The target is exo-alpha-sialidase from Pseudomonadota.

Target sequence: MWIESVCCGADGQVYIGAQSGTVYRGRGDQWTMIHQGDLSLPFRDMVWFKDRVYATNDYGLWEIQDGKVRPSAEPIEITNCAGNLSVADGVMLMAGAYGAALHDGQSWSRLFSIAELARQSKA

Starting minibinder: FNLSFFEDLDFEGGIAEATIELDEDGYLLHAEIILPTKSDSSERRIDIDGDLDDRGFTSTQTPERIDN

Co-folded model of the target and the binder:
């Protein structure tokens, strides 16, 4: 088993992003596969923010709540910013290869898009 | 040889500011996000450092509270 990311949740559980997009949840010697990835890209980063885990890879943003792993319902201008995550002072920042977005605890806002900035510089 | 951008962003009823620096191939090199706070005159700064290698893109975010 290859581990790509690890997150400690405020629910007292540890979340592991493993190879092939698989997710384990547990603590100590008690572990459960909560998501079978079926050869999808592994989650390269995960953080706990407010009431769930946010997990990302190069293709998208996912959420883990109540042991269920689901793609985020946010629009593409947010999910396209999938990348490394951080949490500080009640906000979460997501910054990826194509842009950055910030969650203020209520909703996401896209901060910038690399592709849009590049187009603006060419005009 | 870097490109730099400035962007005003709507955030929590205030204006967030972003200064973005790209490398010569258009990948994120560094970004500085300045967020207003509602409870005092301080600002929050988040530095984003981008790194692209043969394993993919990663970003490192370093939050900092700035007192004015």
């Amino acid at each position: 088993m290859w581990i790509e990311s690890v997150c400690c949740g405020a629910d007292g559980q540890v979340y592991i992003g493993a190879q092939s997009g698989t997710v384990y949840r547990g603590r100590g010697d008690q572990w459960t596969m909560i998501h079978q990835g079926d050869l999808s890209l592994p989650f390269r980063d995960m953080v706990w923010f407010k009431d769930r885990v946010y997990a990302t890879n190069d293709y998208g943003l996912w959420e883990i709540q109540d042991g269920k792993v689901r793609p985020s319902a946010e629009p593409i201008e947010i999910t396209n910013c999938a990348g490394n995550l951080s949490v500080a002072d009640g906000v979460m920042l997501m910054a990826g290869a194509y842009g950055a977005a910030l969650h203020d605890g209520q909703s996401w806002s896209r901060l910038f898009s690399i592709a849009e900035l590049a187009r603006q510089s060419k005009a | 040889f870097n490109l730099s951008f400035f962007e005003d962003l709507d955030f929590e009823g205030g204006i967030a500011e972003a200064t973005i620096e790209l490398d010569e191939d258009g990948y994120l090199l560094h970004a500085e996000i300045i967020l207003p706070t509602k409870s005092d005159s301080s600002e929050r700064r988040i530095d984003i450092d981008g790194d692209l290698d043969d394993r993919g893109f990663t970003s490192t975010q370093t939050p900092e509270r700035i007192d004015n």

All structures here are computed models of target and binder, and the binding outcomes are predicted from them, not measured.

Design 1 changes binder glutamine 61 to valine, in strand 5. Per the model, this probably impairs recognition of the target. Neither version docks reliably, so contacts cannot explain the cost of losing the amide. The starting binder remains the reference, the best design so far, on which each new one is built.

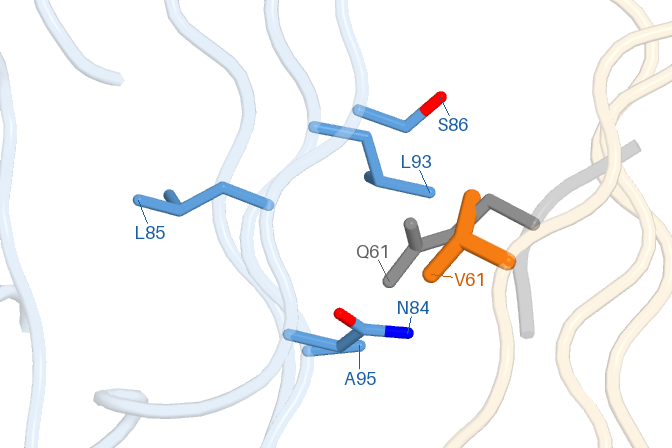
Glutamine 61 to valine near target Asn84, Ser86 and Leu93, with the old side chain gray, the new one orange and target residues blue. Only one of the repeated predictions is pictured each time, with dashes for its possible hydrogen bonds; the description keeps to bonds found in a majority of the models.

Design 2 changes leucine 9 to methionine in strand 1 and alanine 31 to lysine in strand 3. Predicted binding: reduced, tentatively. Both new side chains are flexible and one is charged, but without a dependable placement the cause is unclear. The reference stays.

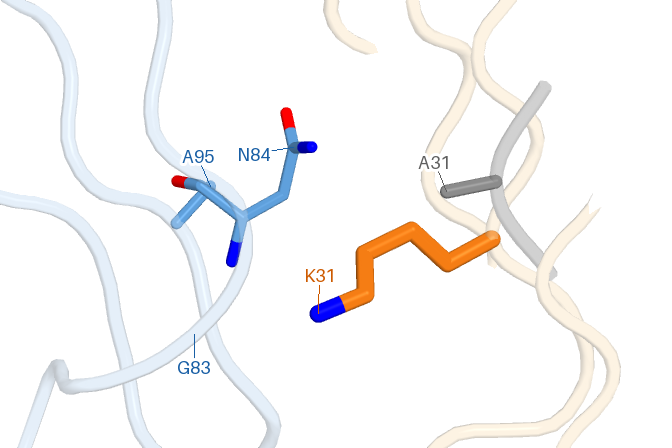
Alanine 31 to lysine near target Gly83, Asn84 and Ala95, with the old binder laid onto the new pose.

Design 3 changes phenylalanine 11 to glutamine in a loop and serine 59 to histidine in strand 5. Under these changes, the interface is expected to weaken. The binder's position is still uncertain, so no contact accounts for this, and both changes are dropped.

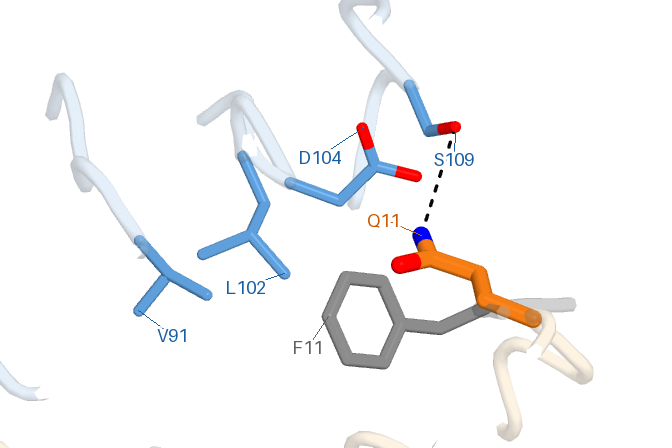
Phenylalanine 11 to glutamine near target Val91, Leu102 and Asp104.

Design 4 changes phenylalanine 11 to valine and, in strand 4, arginine 44 to threonine. Per the model, the pair probably enhances recognition greatly. The binder now docks in a defined way: its Val11 rests against target Asp104, and its Thr44 touches and hydrogen-bonds to target Asp89. Smaller side chains may let the binder approach these target loops, though neither change is tested alone. This becomes the reference.

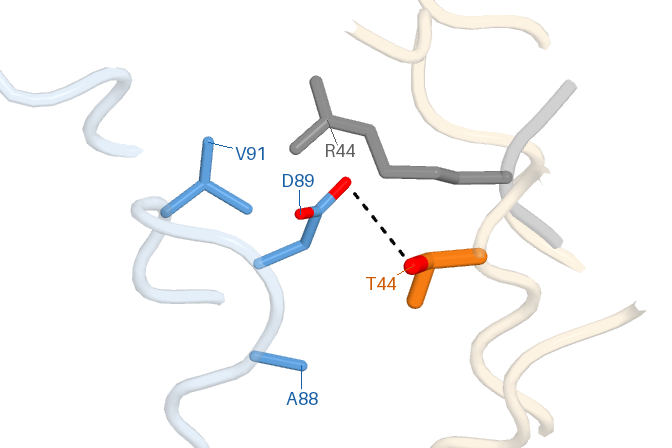
Binder arginine 44 to threonine near target Ala88, Asp89 and Val91.

Design 5 changes glutamate 7 to methionine, glutamate 12 to serine, leucine 35 to valine and glutamine 61 to leucine. Predicted binding: sharply reduced, with no reliable docking. In the reference, binder Glu7 only grazes the target, Glu12 makes a backbone hydrogen bond to target Asp104 despite their like charges, and Leu35 meets target Val91. Binder Gln61 hydrogen-bonds to the backbone of target Asn84 and Ser86 and to the Ser86 side chain. A leucine side chain cannot make those bonds, which is one plausible cause. The reference stays.

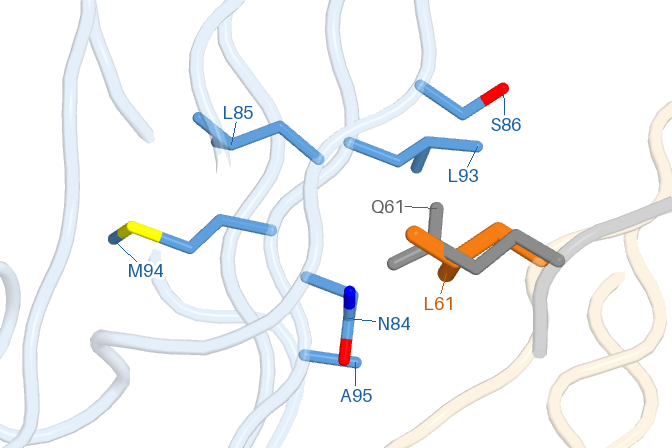
Glutamine 61 to leucine near target Asn84, Ser86 and Leu93.

Design 6 changes leucine 9 to glycine, isoleucine 20 to valine, isoleucine 33 to leucine and serine 59 to arginine. Under this set, the interface is predicted to become much weaker, and the placement turns uncertain. Previously, binder Leu9 and Ile33 cover target Leu111, binder Ile20 meets target Phe112 and Leu117, and binder Ser59 hydrogen-bonds to the backbone of target Ala95. Glycine removes hydrophobic surface and may loosen the strand, while arginine may crowd a small site. None is kept.

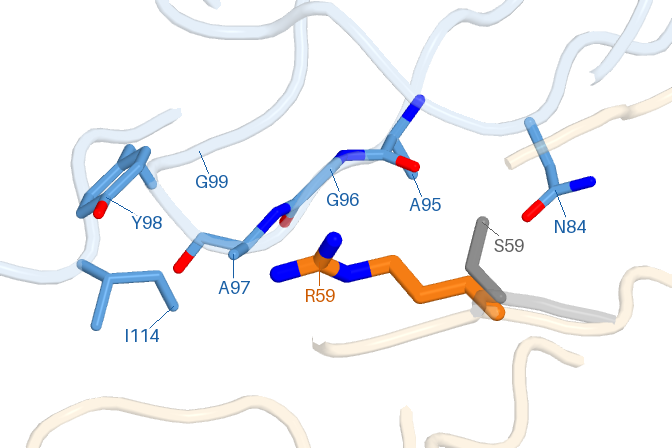
Serine 59 to arginine near target Asn84, Ala95 and Gly96, with the variant laid onto the earlier pose.

Design 7 changes isoleucine 33 to leucine, leucine 35 to isoleucine, phenylalanine 57 to tyrosine and glutamine 61 to glutamate. Per the model, these probably impair recognition severely, leaving no trustworthy complex. In the reference, binder Ile33 meets target Leu111, Leu35 meets target Val91, and Phe57 lies on target Gly96 and Ala97. The changes look conservative, but glutamate lacks glutamine's hydrogen-bond donor and would bring a charge beside target Leu93. That is a possible cause, not an isolated one. The reference stays.

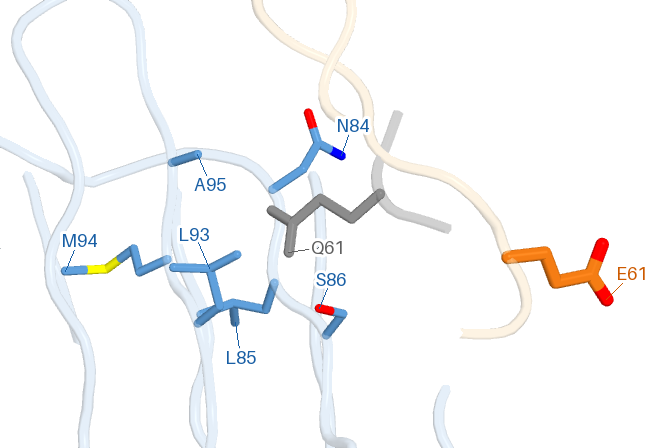
Glutamine 61 to glutamate near target Asn84, Ser86 and Leu93, with the variant laid onto the earlier pose.

Design 8 changes leucine 35 to lysine in strand 3 and arginine 65 to leucine in strand 5. Computed binding: greatly reduced, with no settled position. Lysine puts a charge where binder Leu35 touches hydrophobic target Val91, and leucine cannot keep the salt bridge from binder Arg65 to target Asp89. Either could be responsible, and both are dropped.

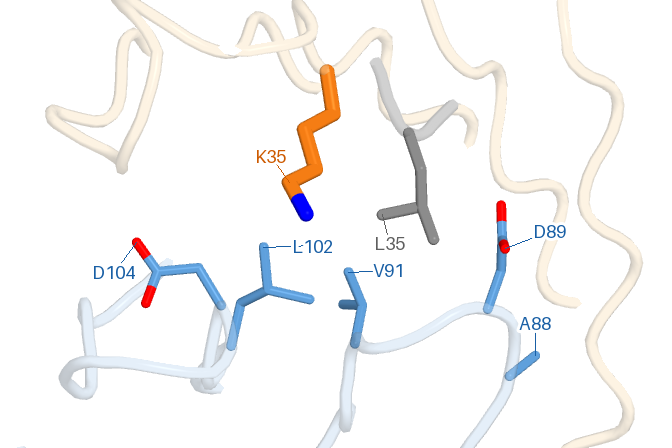
Leucine 35 to lysine near target Val91, Leu102 and Asp104.

Design 9 changes serine 59 to asparagine. Under this change, the modelled interface becomes stronger. Binder Asn59 keeps serine's backbone hydrogen bond to target Asn84 and its contacts with target Ala95, and adds packing and another hydrogen bond with Asn84. The longer neutral amide seems to reach this polar neighbour better. Elsewhere, binder Glu7 settles against target Leu117 and binder Leu28 against target Phe112. This becomes the reference.

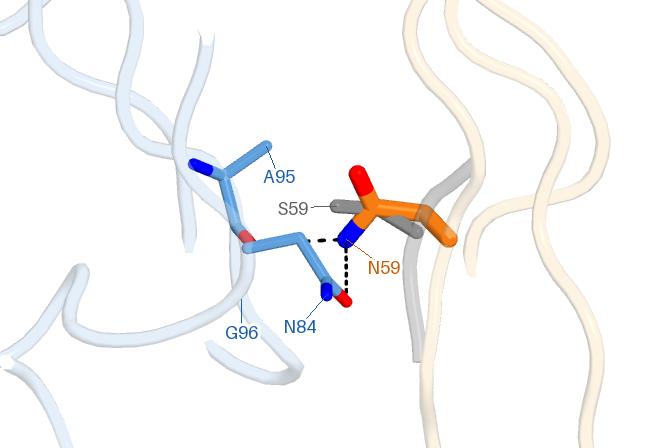
Serine 59 to asparagine near target Asn84, Ala95 and Gly96.

Design 10 changes arginine 55 to aspartate, in a loop. Per the model, this probably impairs recognition substantially. Binder Arg55 only brushes target Arg44, and aspartate finds no lasting partner despite its complementary charge. Binder Asn59 loses its added contacts with target Asn84, and binder Leu28 leaves target Phe112, so the cost may be indirect. The reference stays.

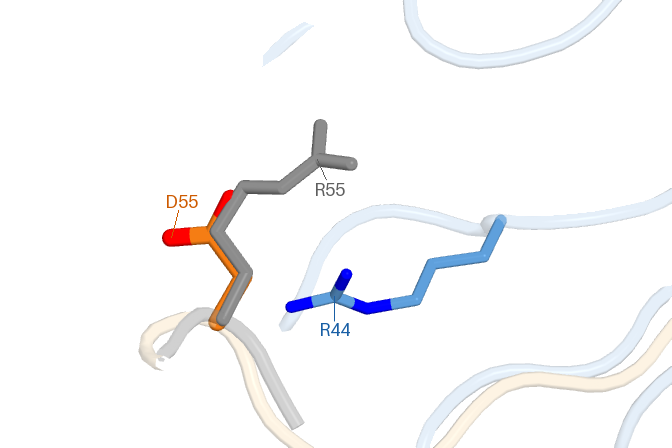
Arginine 55 to aspartate near target Arg44.

Design 11 changes glutamate 7 to phenylalanine, alanine 18 to isoleucine, isoleucine 20 to valine and proline 63 to isoleucine. Predicted binding: improved, tentatively. In strand 2, binder Ile18 reaches target Leu111 where alanine makes no stable contact, and Val20 still meets target Phe112 and Leu117. In strand 5, binder Ile63 extends proline's contact with target Ala88 to Ser86 and Val91. Binder Phe7 only skims the surface, giving up glutamate's hydrogen bond to target Gln120.

Elsewhere, binder Ile48 gains target Phe112, Asp54 forms a salt bridge with target Arg44, and Gly56 bonds backbone to backbone with target Ala97. Binder Glu12 loses both its hydrogen bond and its charge conflict with target Asp104. Fuller hydrophobic packing and replacing a strand proline may both help, but the credit cannot be divided. This becomes the reference.

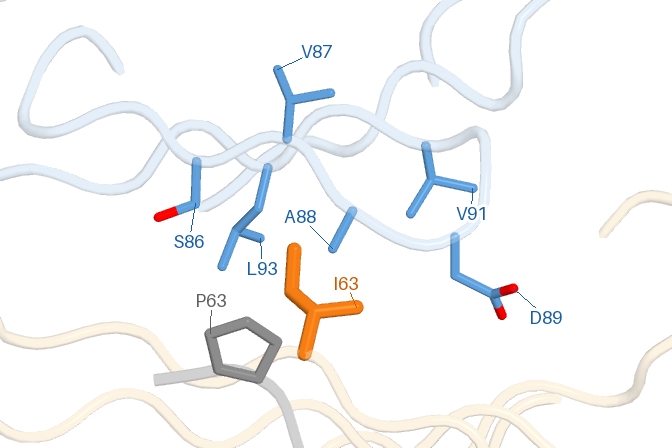
Proline 63 to isoleucine near target Ser86, Ala88 and Val91.

Design 12 changes leucine 3 to glutamate in strand 1 and leucine 29 to lysine in strand 3. Under this pair, the interface is expected to be neither stronger nor weaker. Binder position 3 trades packing on target Ser121 for a hydrogen bond to it, apparently an even exchange, and position 29 stays out of steady contact. The reference stays.

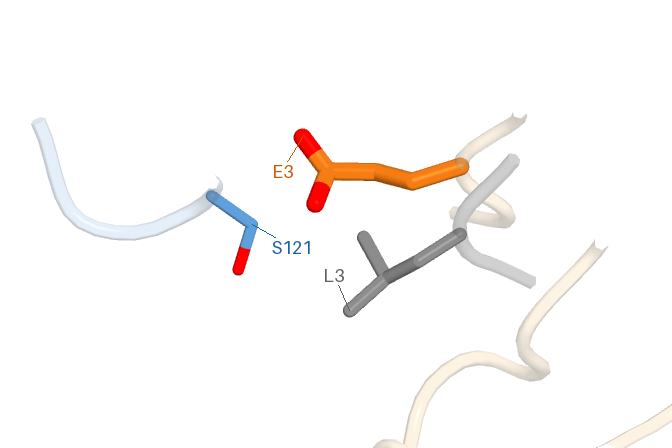
Leucine 3 to glutamate near target Ser121.

Design 13 changes phenylalanine 5 to leucine, isoleucine 33 to leucine, phenylalanine 57 to methionine and glutamine 61 to glutamate. Per the model, recognition probably suffers heavily, and docking becomes unreliable. In the reference, binder Phe5 lies on target Leu117 and Ser121, while binder Phe57 nestles among target Arg44, Asp45, Asp58, Ala82 and their neighbours. Losing the rings may matter, but the changes at 33 and 61 are shared with design 7 and could also explain it. None is kept.

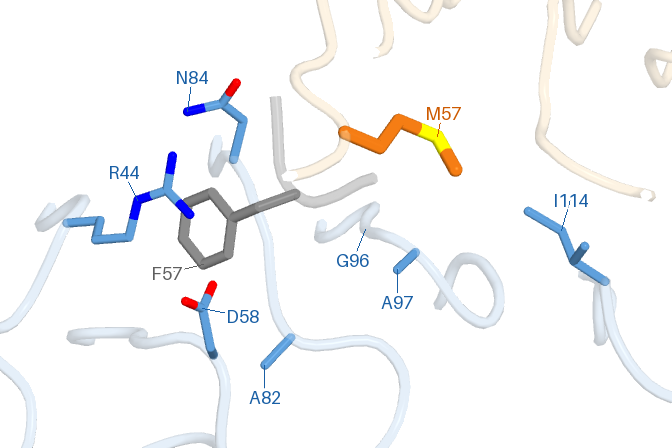
Phenylalanine 57 to methionine near target Arg44, Asp58 and Ala82, with the variant laid onto the earlier pose.

Design 14 changes arginine 55 to aspartate on the current reference. Predicted binding: unchanged, tentatively. Neither residue holds a target contact. Binder Asp54 loses its salt bridge with target Arg44, while binder Phe57 gains target Gly96 and Ala97. This reference already lacks the contacts lost in design 10, which may explain why the same change now costs little. It is not kept.

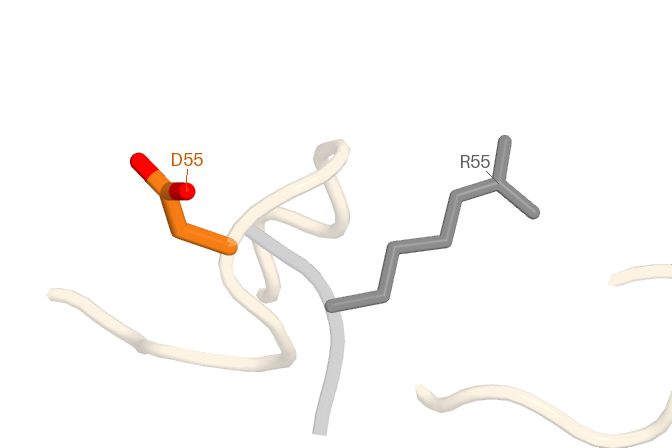
Arginine 55 to aspartate, with the old binder laid onto the new pose and no target residue close enough to draw.

Design 15 changes leucine 3 to glutamate, glutamate 12 to asparagine, leucine 35 to valine and threonine 44 to tyrosine. Under these changes, the modelled interface stays about as strong. Binder Glu3 hydrogen-bonds to target Ser121, Asn12 touches target Asp104, and Val35 keeps leucine's contact with target Leu102. Binder Tyr44 retains the hydrogen bond to target Asp89, adds one to its backbone and reaches target Val91, so small size is apparently not essential here. Losses elsewhere, including binder Asp54's salt bridge, may offset the gains. The reference stays.

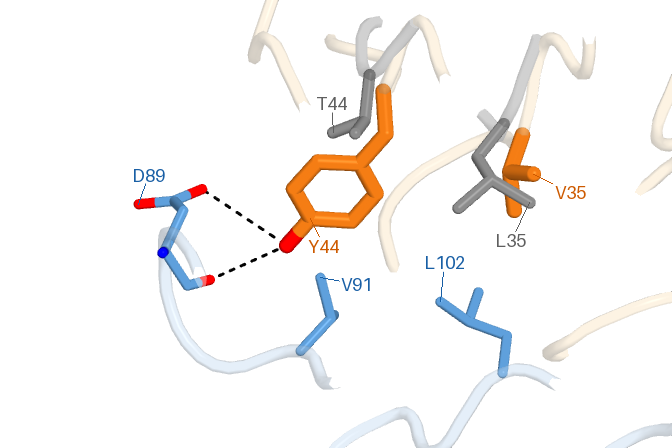
Threonine 44 to tyrosine and leucine 35 to valine near target Asp89, Val91 and Leu102.

Design 16 changes arginine 55 to aspartate and threonine 58 to serine, both in a loop. Per the model, this probably leaves recognition intact. Binder position 58 only grazes target Asn84 with either side chain, position 55 has no stable partner, and the other contacts shift as in design 14. Neither change is kept.

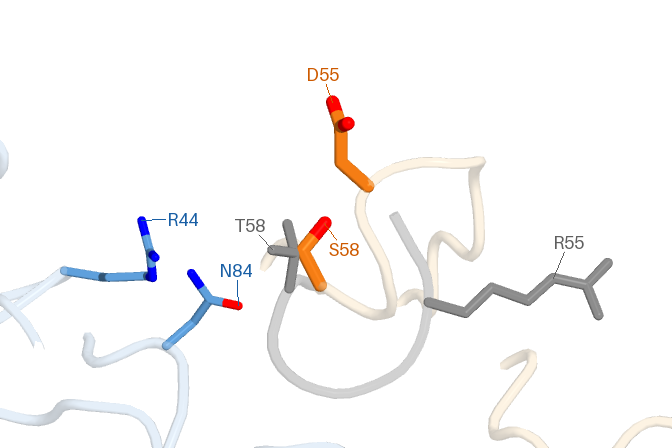
Threonine 58 to serine and arginine 55 to aspartate, with target Arg44 and Asn84.

The best design overall is design 11, which also carries the changes from designs 4 and 9 and is predicted to bind far better than the start.

Final sequence: FNLSFFFDLDVEGGIAEITVELDEDGYLLHAEIILPTKSDSSETRIDIDGDLDDRGFTNTQTIERIDN

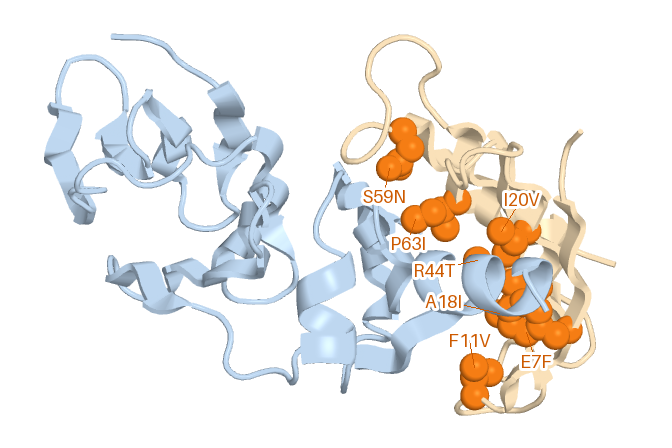
The whole final complex, with the target pale blue, the binder pale orange and side chains that differ from the start as orange spheres.

The predictions favor neutral amides at binder positions 59 and 61, hydrogen-bonding to target Asn84, Ser86 and Ala95, with binder Phe57 nestled alongside. They also favor a hydrophobic binder face: Leu9, Ile18 and Ile33 on target Leu111, Val20 and Ile48 on target Phe112, Phe5 on target Leu117, Ile63 on target Ala88 and Val91, and leucine or valine at 35 on target Leu102. Target Asp89 appears to suit a hydroxyl side chain at binder position 44, with Arg65 nearby.

Binder positions 3, 12, 29 and 58 seem tolerant, while aspartate at 55 depends on the surrounding design. The predictions argue against replacing binder Gln61. Less certainly, since these appear only in combinations, they also disfavor glycine at 9, leucine at 33, lysine at 35, bulky residues at 59, and giving up Phe57 or Arg65.